# Mutating a minibinder against a DUF91 domain-containing protein from Dyadobacter

Target sequence: MSENCNPFDEAKFEICQEYADRRSIVSVKDERAKSEYIIDNTKRNLIVKLRVDNCLIKGSDKRKCDFLILDCSDKIAYFIELKGGDLGGATDQIISTVHMLAPRLKNFQFCCRIIQTQTNRTTQPKYIDKINSFLKEKHKINSQFKAANLIRIKSRQYTESI

Starting binder: HTEEEDEFMFSLNVAQMHLLVIQIPDLAEKMARDGATDADRRRYASLQAAFLEVGEKLGLGPEAKEILEDIEKDFQ

Predicted starting complex, target first:
């Protein structure tokens, strides 16, 4: 049976864990309802939801994403940015968060999710496709390798099943 | 290094490469559209260097260089 995999076990971080359970619907939402990311937890994996912004990482001078979701069963860490301004800013926030938190997440694969609710300033997908092709050829990595899976979502709500 | 640490470092490097390949064209497009500031130019160079570095860590040095060249051509 999977145990709570939250590696942020200092007392000061206790408030950062919103929950740790096997709920069927995992929801991460901007309080102002600008965007929402949903995991349909059909496998009933043990999920830990952690607030990163102004909790795991403090200071207005530090770039950070909004939430960290841990799938303790499949060992996947989801870095979630819901309200990033431009795409460059959102990716900076995730990169900075990954670097700061990664030392505690060594047994996890990483997934990054950027939710944009408005008109996009779209990066051409051809470059991502080229990287994925090169990785597949060099390392036999396919599209189900979640550590590299970055999804940019151009809707107010996005749901994926696990 | 353990097997878990090796898988972790690979996962981190792949995530980093993906995130950088989104940032670089986005900044190039902004610079082409709005004009490049000195800060934009410094950031662009820094992102290119980081992309080449992570590409080398993944054994994709020549491929990373090819992608950067493609981006330069696409946003000249």
């Amino acid at each position: 049976m999977s145990e709570n995999c939250n590696p942020f076990d200092e007392a000061k971080f206790e408030i950062c864990q919103e929950y740790a359970d096997r709920r069927s619907i995992v929801s991460v939402k901007d309080e102002r309802a600008k965007s929402e990311y949903i995991i349909d937890n059909t496998k009933r994996n043990l999920i830990v939801k952690l607030r990163v912004d102004n909790c795991l990482i403090k200071g207005s001078d530090k770039r950070k994403c909004d939430f960290l979701i841990l799938d303790c069963s499949d060992k996947i860490a989801y870095f979630i940015e819901l309200k990033g301004g431009d795409l460059g800013g959102a990716t900076d926030q995730i990169i900075s968060t990954v670097h700061m938190l990664a030392p505690r997440l060594k047994n996890f694969q990483f997934c990054c999710r950027i939710i944009q609710t408005q008109t996009n300033r779209t990066t051409q997908p051809k470059y991502i496709d080229k990287i994925n092709s090169f990785l597949k050829e060099k390392h036999k990595i396919n599209s189900q390798f979640k550590a590299a899976n970055l999804i940019r979502i151009k809707s107010r709500q996005y749901t994926e099943s696990i | 290094h353990t097997e878990e640490e090796d898988e972790f470092m690979f996962s981190l490097n792949v995530a980093q490469m993906h995130l950088l390949v989104i940032q670089i064209p986005d900044l190039a497009e902004k610079m082409a559209r709005d004009g490049a500031t000195d800060a934009d130019r410094r950031r662009y160079a820094s992102l290119q260097a980081a992309f080449l570095e992570v590409g080398e860590k993944l054994g994709l040095g020549p491929e990373a260089k090819e992608i950067l060249e493609d981006i330069e051509k696409d946003f000249q």

All structures and binding outcomes here came from computation, and none was measured.

## The binder's loop and third helix

The first mutant combined Leu60 to Thr, Glu63 to Asp and Ile71 to Leu, and it was predicted to bind far worse than its parent, the starting binder. In the parent, loop residue Leu60 lay against target Phe134, Leu135 and Lys138, while Glu63 and Ile71 in the third helix touched target Phe134 and Tyr127, respectively. Shorter side chains may have uncovered Phe134, but the mutant could not be placed reliably and no mutation was isolated.

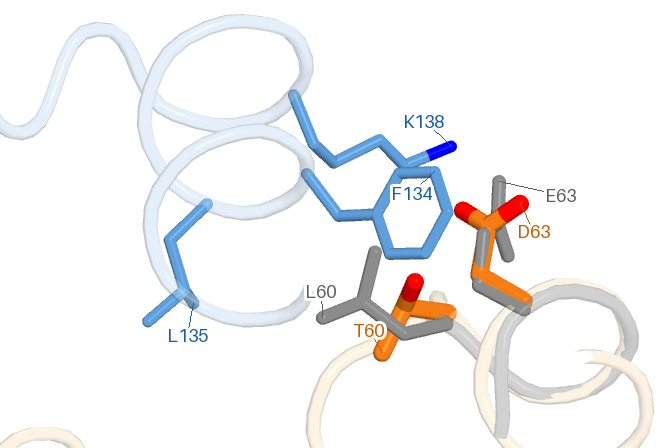
Leu60 to Thr and Glu63 to Asp, overlaid on the parent's pose near target Phe134, Leu135 and Lys138, with old side chains gray, new ones orange and target residues blue. Each close-up shows one of several predicted models, with close polar atoms joined by dashes; only those that persist from model to model count as bonds in the text.

## Contacts around target Thr91 and Tyr127

Gln16 to Tyr, in the binder's first helix, left predicted binding about where it was. The glutamine had only grazed target Ile95 and His99, whereas the tyrosine reached target Gly88 and Thr91. The ring found room but brought no clear advantage, and the parent was kept.

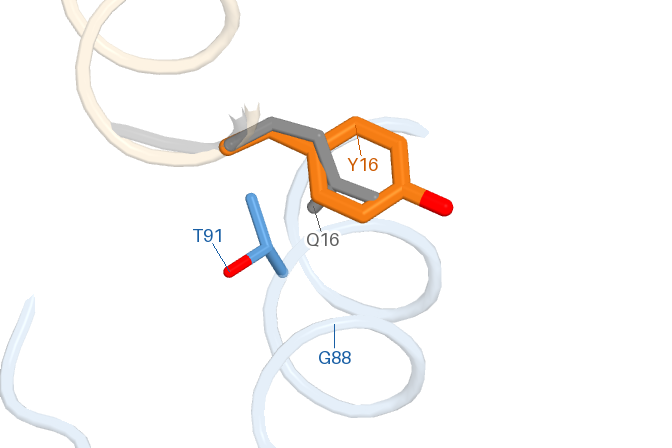
Gln16 to Tyr, with target Gly88 and Thr91.

The Ile71 to Trp mutant was expected to bind less tightly than the parent. Both side chains touched target Tyr127, but in the mutant, binder Pro25 lost that tyrosine, and binder Val21 and Ile22 lost target Ile131 and Ile128, respectively. Despite gains elsewhere, the bulky indole may have disturbed the seating of the first helix.

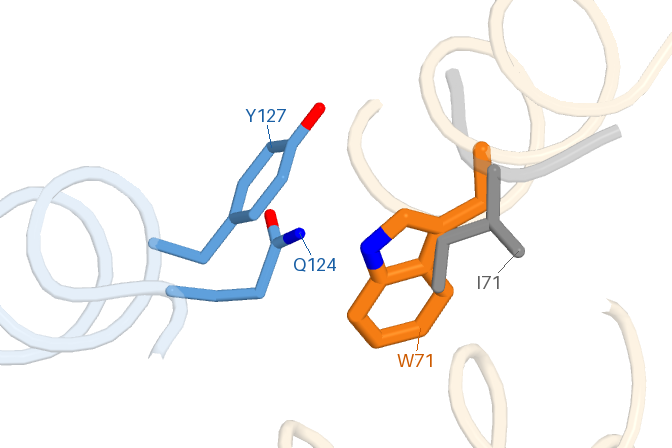
Ile71 to Trp, with target Gln124 and Tyr127.

## The target helix from Ile131 to His139

The modelled interaction suffered greatly when Val14 to Phe, Ala15 to Gly and Leu58 to Tyr were combined. Binder Val14 had nestled among target Leu135, Phe145 and Ala148, Ala15 had brushed target Ala148, and the Leu58 backbone had hydrogen-bonded to target His139. No dependable complex emerged. Crowding by the rings and loosening of the first helix by glycine were both plausible causes.

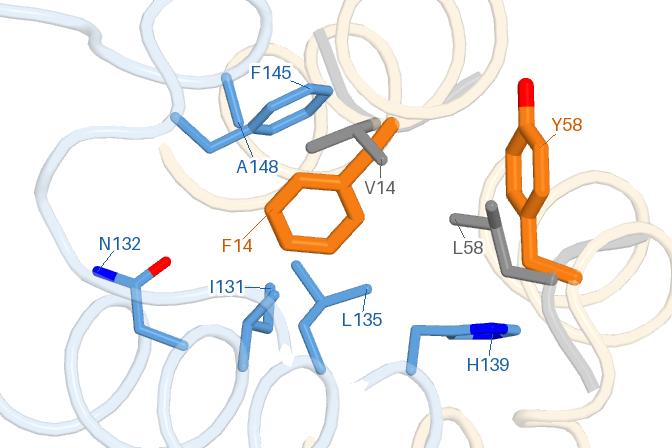
Val14 to Phe and Leu58 to Tyr, overlaid on the parent's pose near target Leu135, His139, Phe145 and Ala148.

With Leu58 to Pro in the binder's second helix, predicted binding fell. The backbone hydrogen bond to target His139 survived, but binder Leu60 lost target Lys138 and binder Met17 lost target Ile131, while other contacts formed. Proline restricts the backbone and lacks an amide hydrogen, so it may have distorted the approach to the loop.

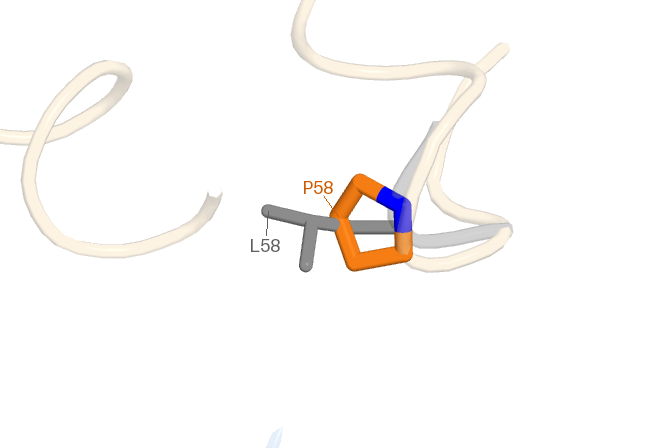
Leu58 to Pro, with no target residue near enough to be drawn.

The Met17 to Arg mutant was predicted to bind far worse, and its position on the target was uncertain. In the parent, this first-helix methionine rested against target Ile131. Arginine probably forced a charge into a nonpolar environment, where shedding water is costly.

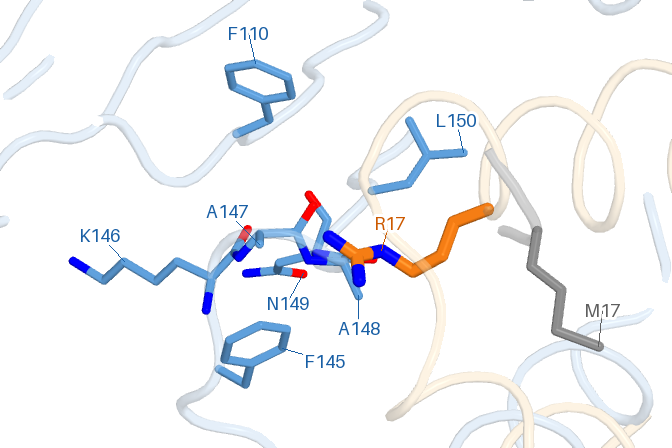
Met17 to Arg, overlaid on the parent's pose near target Phe110 and the stretch from Phe145 to Leu150.

The computed effect of Leu60 to Tyr was to weaken binding. The tyrosine kept the leucine's contacts with target Phe134, Leu135 and Lys138, and added hydrogen bonds to target His139 and the Phe134 backbone. These contacts did not explain the decline, a reminder that extra hydrogen bonds need not improve a design.

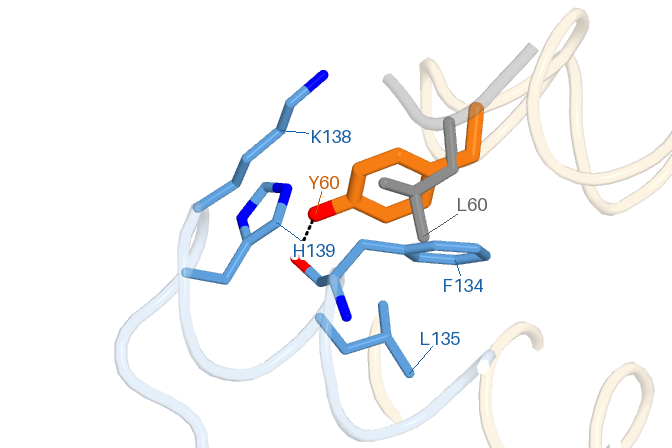
Leu60 to Tyr, with target Phe134, Leu135, Lys138 and His139.

## The middle of the binder's first helix

The Gln16 to Phe mutant was expected to bind far less tightly than the parent. A residue that had merely skimmed target Ile95 and His99 was replaced, yet no credible binding arrangement resulted. Since tyrosine had been tolerated, ring size alone was an unlikely cause. The position may need a polar group, although the contacts could not establish this.

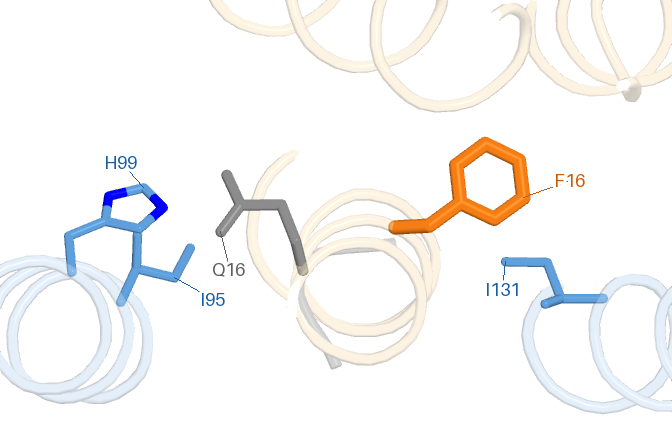
Gln16 to Phe, overlaid on the parent's pose near target Ile95, His99 and Ile131.

The predicted interaction deteriorated sharply with Phe10 to Tyr, Ala15 to Pro and Ile22 to Thr together. Binder Phe10 had leaned on target His139 and Ile141, Ala15 had lain near target Ala148, and Ile22 had filled the space among target Leu87, Thr91, Ile128 and Leu150. The mutant lacked a reliable placement. Proline could have bent the helix, and threonine could have underfilled a largely hydrophobic site, but these effects were not separated.

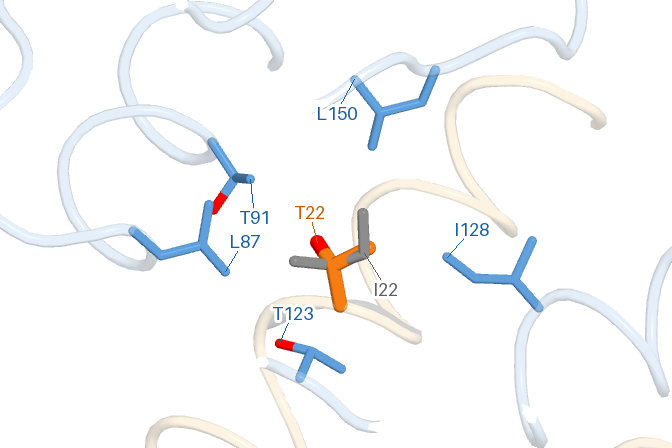
Ile22 to Thr, overlaid on the parent's pose near target Leu87, Thr91, Ile128 and Leu150.

With Met17 to Gln, Leu19 to Ile and Leu58 to Val in place, computed binding dropped steeply, leaving no trustworthy complex. Binder Leu19 had fitted against target Thr91, Ile94, Ile95 and Leu150, and isoleucine, which branches nearer the backbone, may have fitted poorly. Glutamine brought polarity beside target Ile131, as arginine had, while valine is a weak helix former for the position that bonded to target His139. Any of these could have contributed.

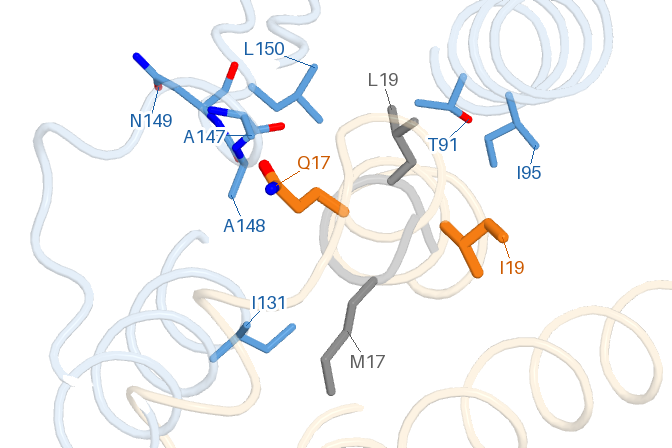
Leu19 to Ile and Met17 to Gln, overlaid on the parent's pose near target Thr91, Ile95, Ile131 and Leu150.

## The surface around target Tyr127 and Ile128

The mutant carrying Ile22 to His, Pro25 to Val and Glu66 to Trp was predicted to bind worse. Binder His22 retained only target Ile128 from the isoleucine's hydrophobic site. Val25 touched target Gln124 as well as the proline's partner, Tyr127. In the third helix, Trp66 met target Phe134 but gave up the glutamate's salt bridge to target Lys130. The losses may have outweighed the gains.

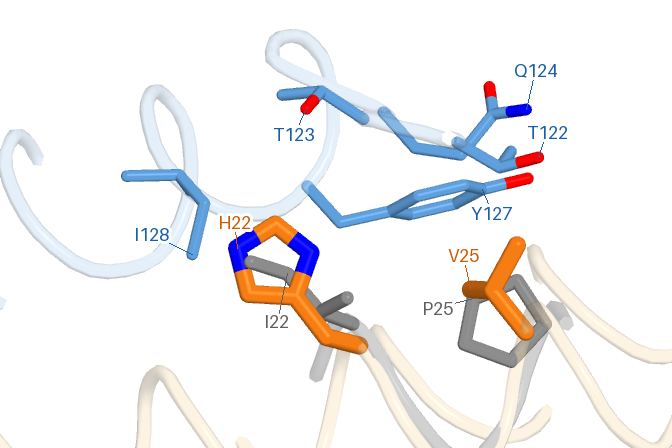
Ile22 to His and Pro25 to Val, with target Gln124, Tyr127 and Ile128.

Pro25 to Ala on its own strengthened predicted binding greatly. The alanine kept target Tyr127 and added Gln124, while farther along the interface binder Glu4, Glu5 and Leu12 gained target Asn107, Lys106 and Val98, respectively. Alanine restores a backbone hydrogen-bond donor and favors helices, so it may have let the whole first helix settle better. Valine had reached the same target residues, but its accompanying mutations prevented a fair comparison. The alanine mutant became the parent.

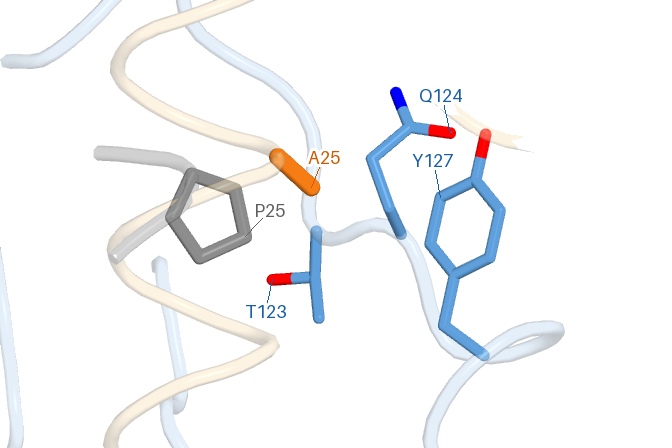
Pro25 to Ala, with target Thr123, Gln124 and Tyr127.

## Charged and polar contacts

A mutant with Glu4 to Asp, Ala15 to Arg and Gln23 to Glu was expected to bind far less tightly than this new parent. The binder shifted, and the shorter Asp4 lost target Asn107 without finding a stable partner. Binder position 15 moved from target Phe110 to Leu150, and position 23, formerly against target Leu87, now held a negative charge near target Asp86. Repulsion there and a bulky charge beside Leu150 were both possible causes, and the parent was retained.

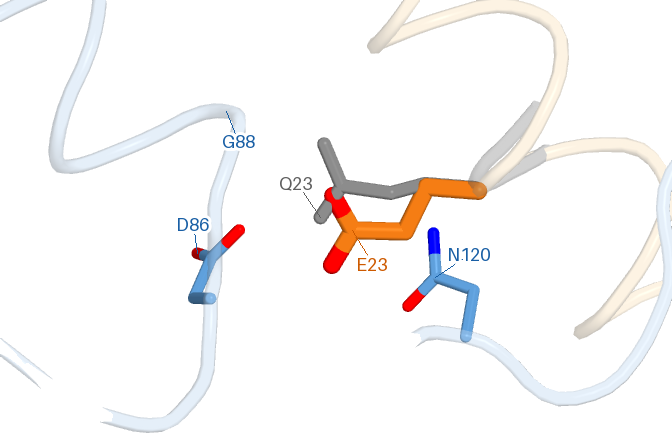
Gln23 to Glu, with target Asp86, Gly88 and Asn120.

The modelled interaction was essentially unaffected by Asp70 to Glu, in the binder's third helix. The longer acid preserved the salt bridge to target Lys130, formed another with target Lys126 and lay against target Tyr127. Such pairings may add little when water competes for the charges. The parent stayed unchanged.

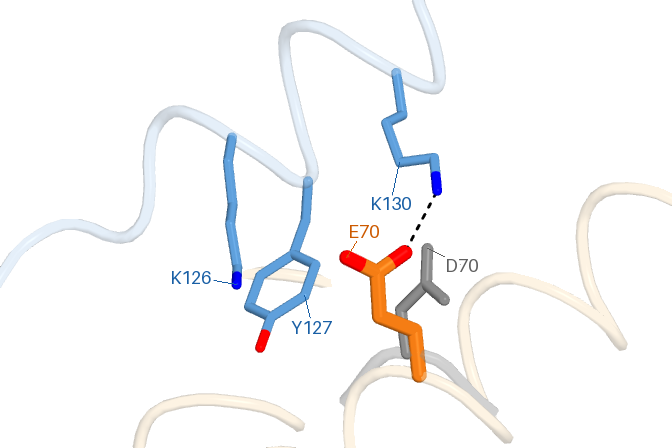
Asp70 to Glu, with target Lys126, Tyr127 and Lys130.

## The first helix around target Phe110 and Ala148

With Phe8 to Glu, His18 to Leu and Asp70 to Glu in place, predicted binding fell sharply. Binder Phe8 had covered target Val98, Ala102 and Phe110, whereas the glutamate touched only Pro103. Leu18 still met target Ile128 and Ile131 but could not make the histidine's hydrogen bonds to target Asn132 and the Ala148 backbone. Glu70 behaved as it had alone, so the damage probably came from position 8, position 18 or both.

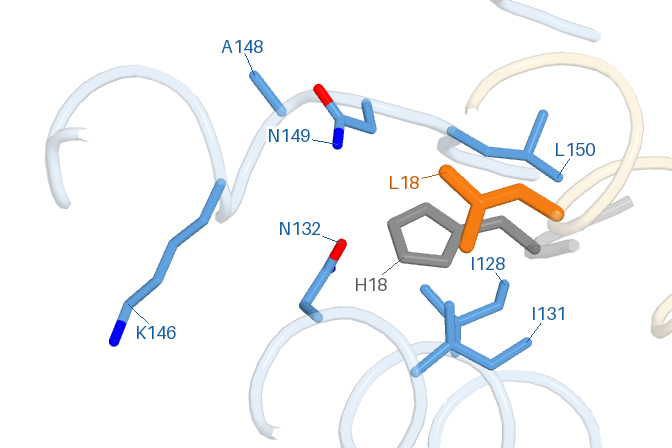
His18 to Leu, with target Ile128, Ile131, Asn132 and Ala148.

The mutant combining Phe8 to Tyr, Ala15 to Leu and Asp70 to Glu was predicted to bind better and replaced the parent. Binder Tyr8 kept an aromatic ring against target Ala102 and Phe110, exchanging Val98 for Lys106. Where Ala15 had touched target Phe110, the leucine reached target Cys111, Cys112 and Ala148, plausibly filling spare nonpolar space. Glu70 maintained the salt bridge to target Lys130. Because that mutation had been neutral alone, the gain probably involved Tyr8 or Leu15, though neither was tested singly.

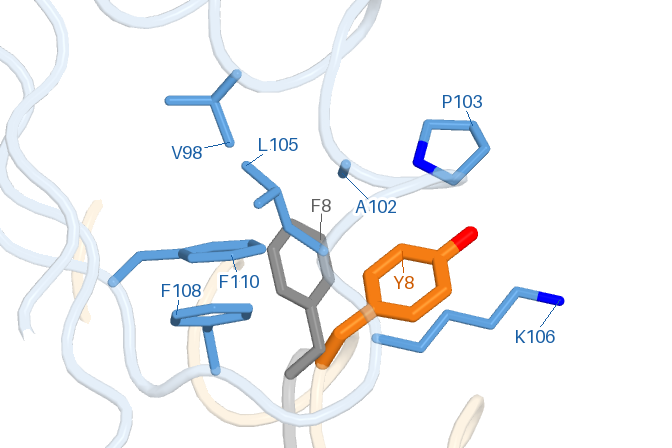
Phe8 to Tyr, with target Val98, Ala102, Lys106 and Phe110.

## What the target asks of a binder

The best design carried Phe8 to Tyr, Ala15 to Leu, Pro25 to Ala and Asp70 to Glu. It was predicted to bind far better than the starting binder, with a confidently modelled interface.

Final binder: HTEEEDEYMFSLNVLQMHLLVIQIADLAEKMARDGATDADRRRYASLQAAFLEVGEKLGLGPEAKEILEEIEKDFQ

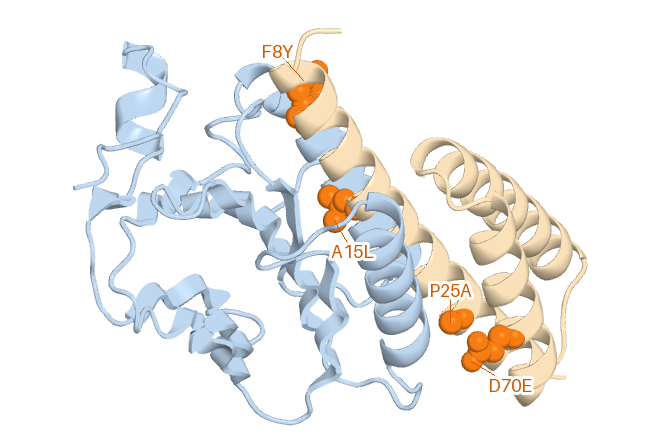
The whole final complex, with the target pale blue, the binder pale orange and side chains that differ from the start as orange spheres.

The predictions favored a long first helix presenting mostly hydrophobic side chains, with alanine in place of proline at binder position 25 as the clearest single gain. They favored methionine at 17 against target Ile131. Evidence from combined mutations also pointed to an aromatic ring at 8 beside target Phe110, valine at 14, leucine at 15 and 19, isoleucine at 22, and histidine at 18 for hydrogen bonding to target Asn132 and Ala148.

Beyond that helix, the predictions preferred leucine at binder position 60 against target Phe134 and Leu135, and isoleucine at 71 against target Tyr127, with large rings faring worse at both. Either acid served at binder position 70, opposite target Lys130. They disfavored proline at 58, arginine at 17 and phenylalanine at 16, and, less certainly, an acid at 23 near target Asp86. Additional contacts alone did not ensure stronger predicted binding.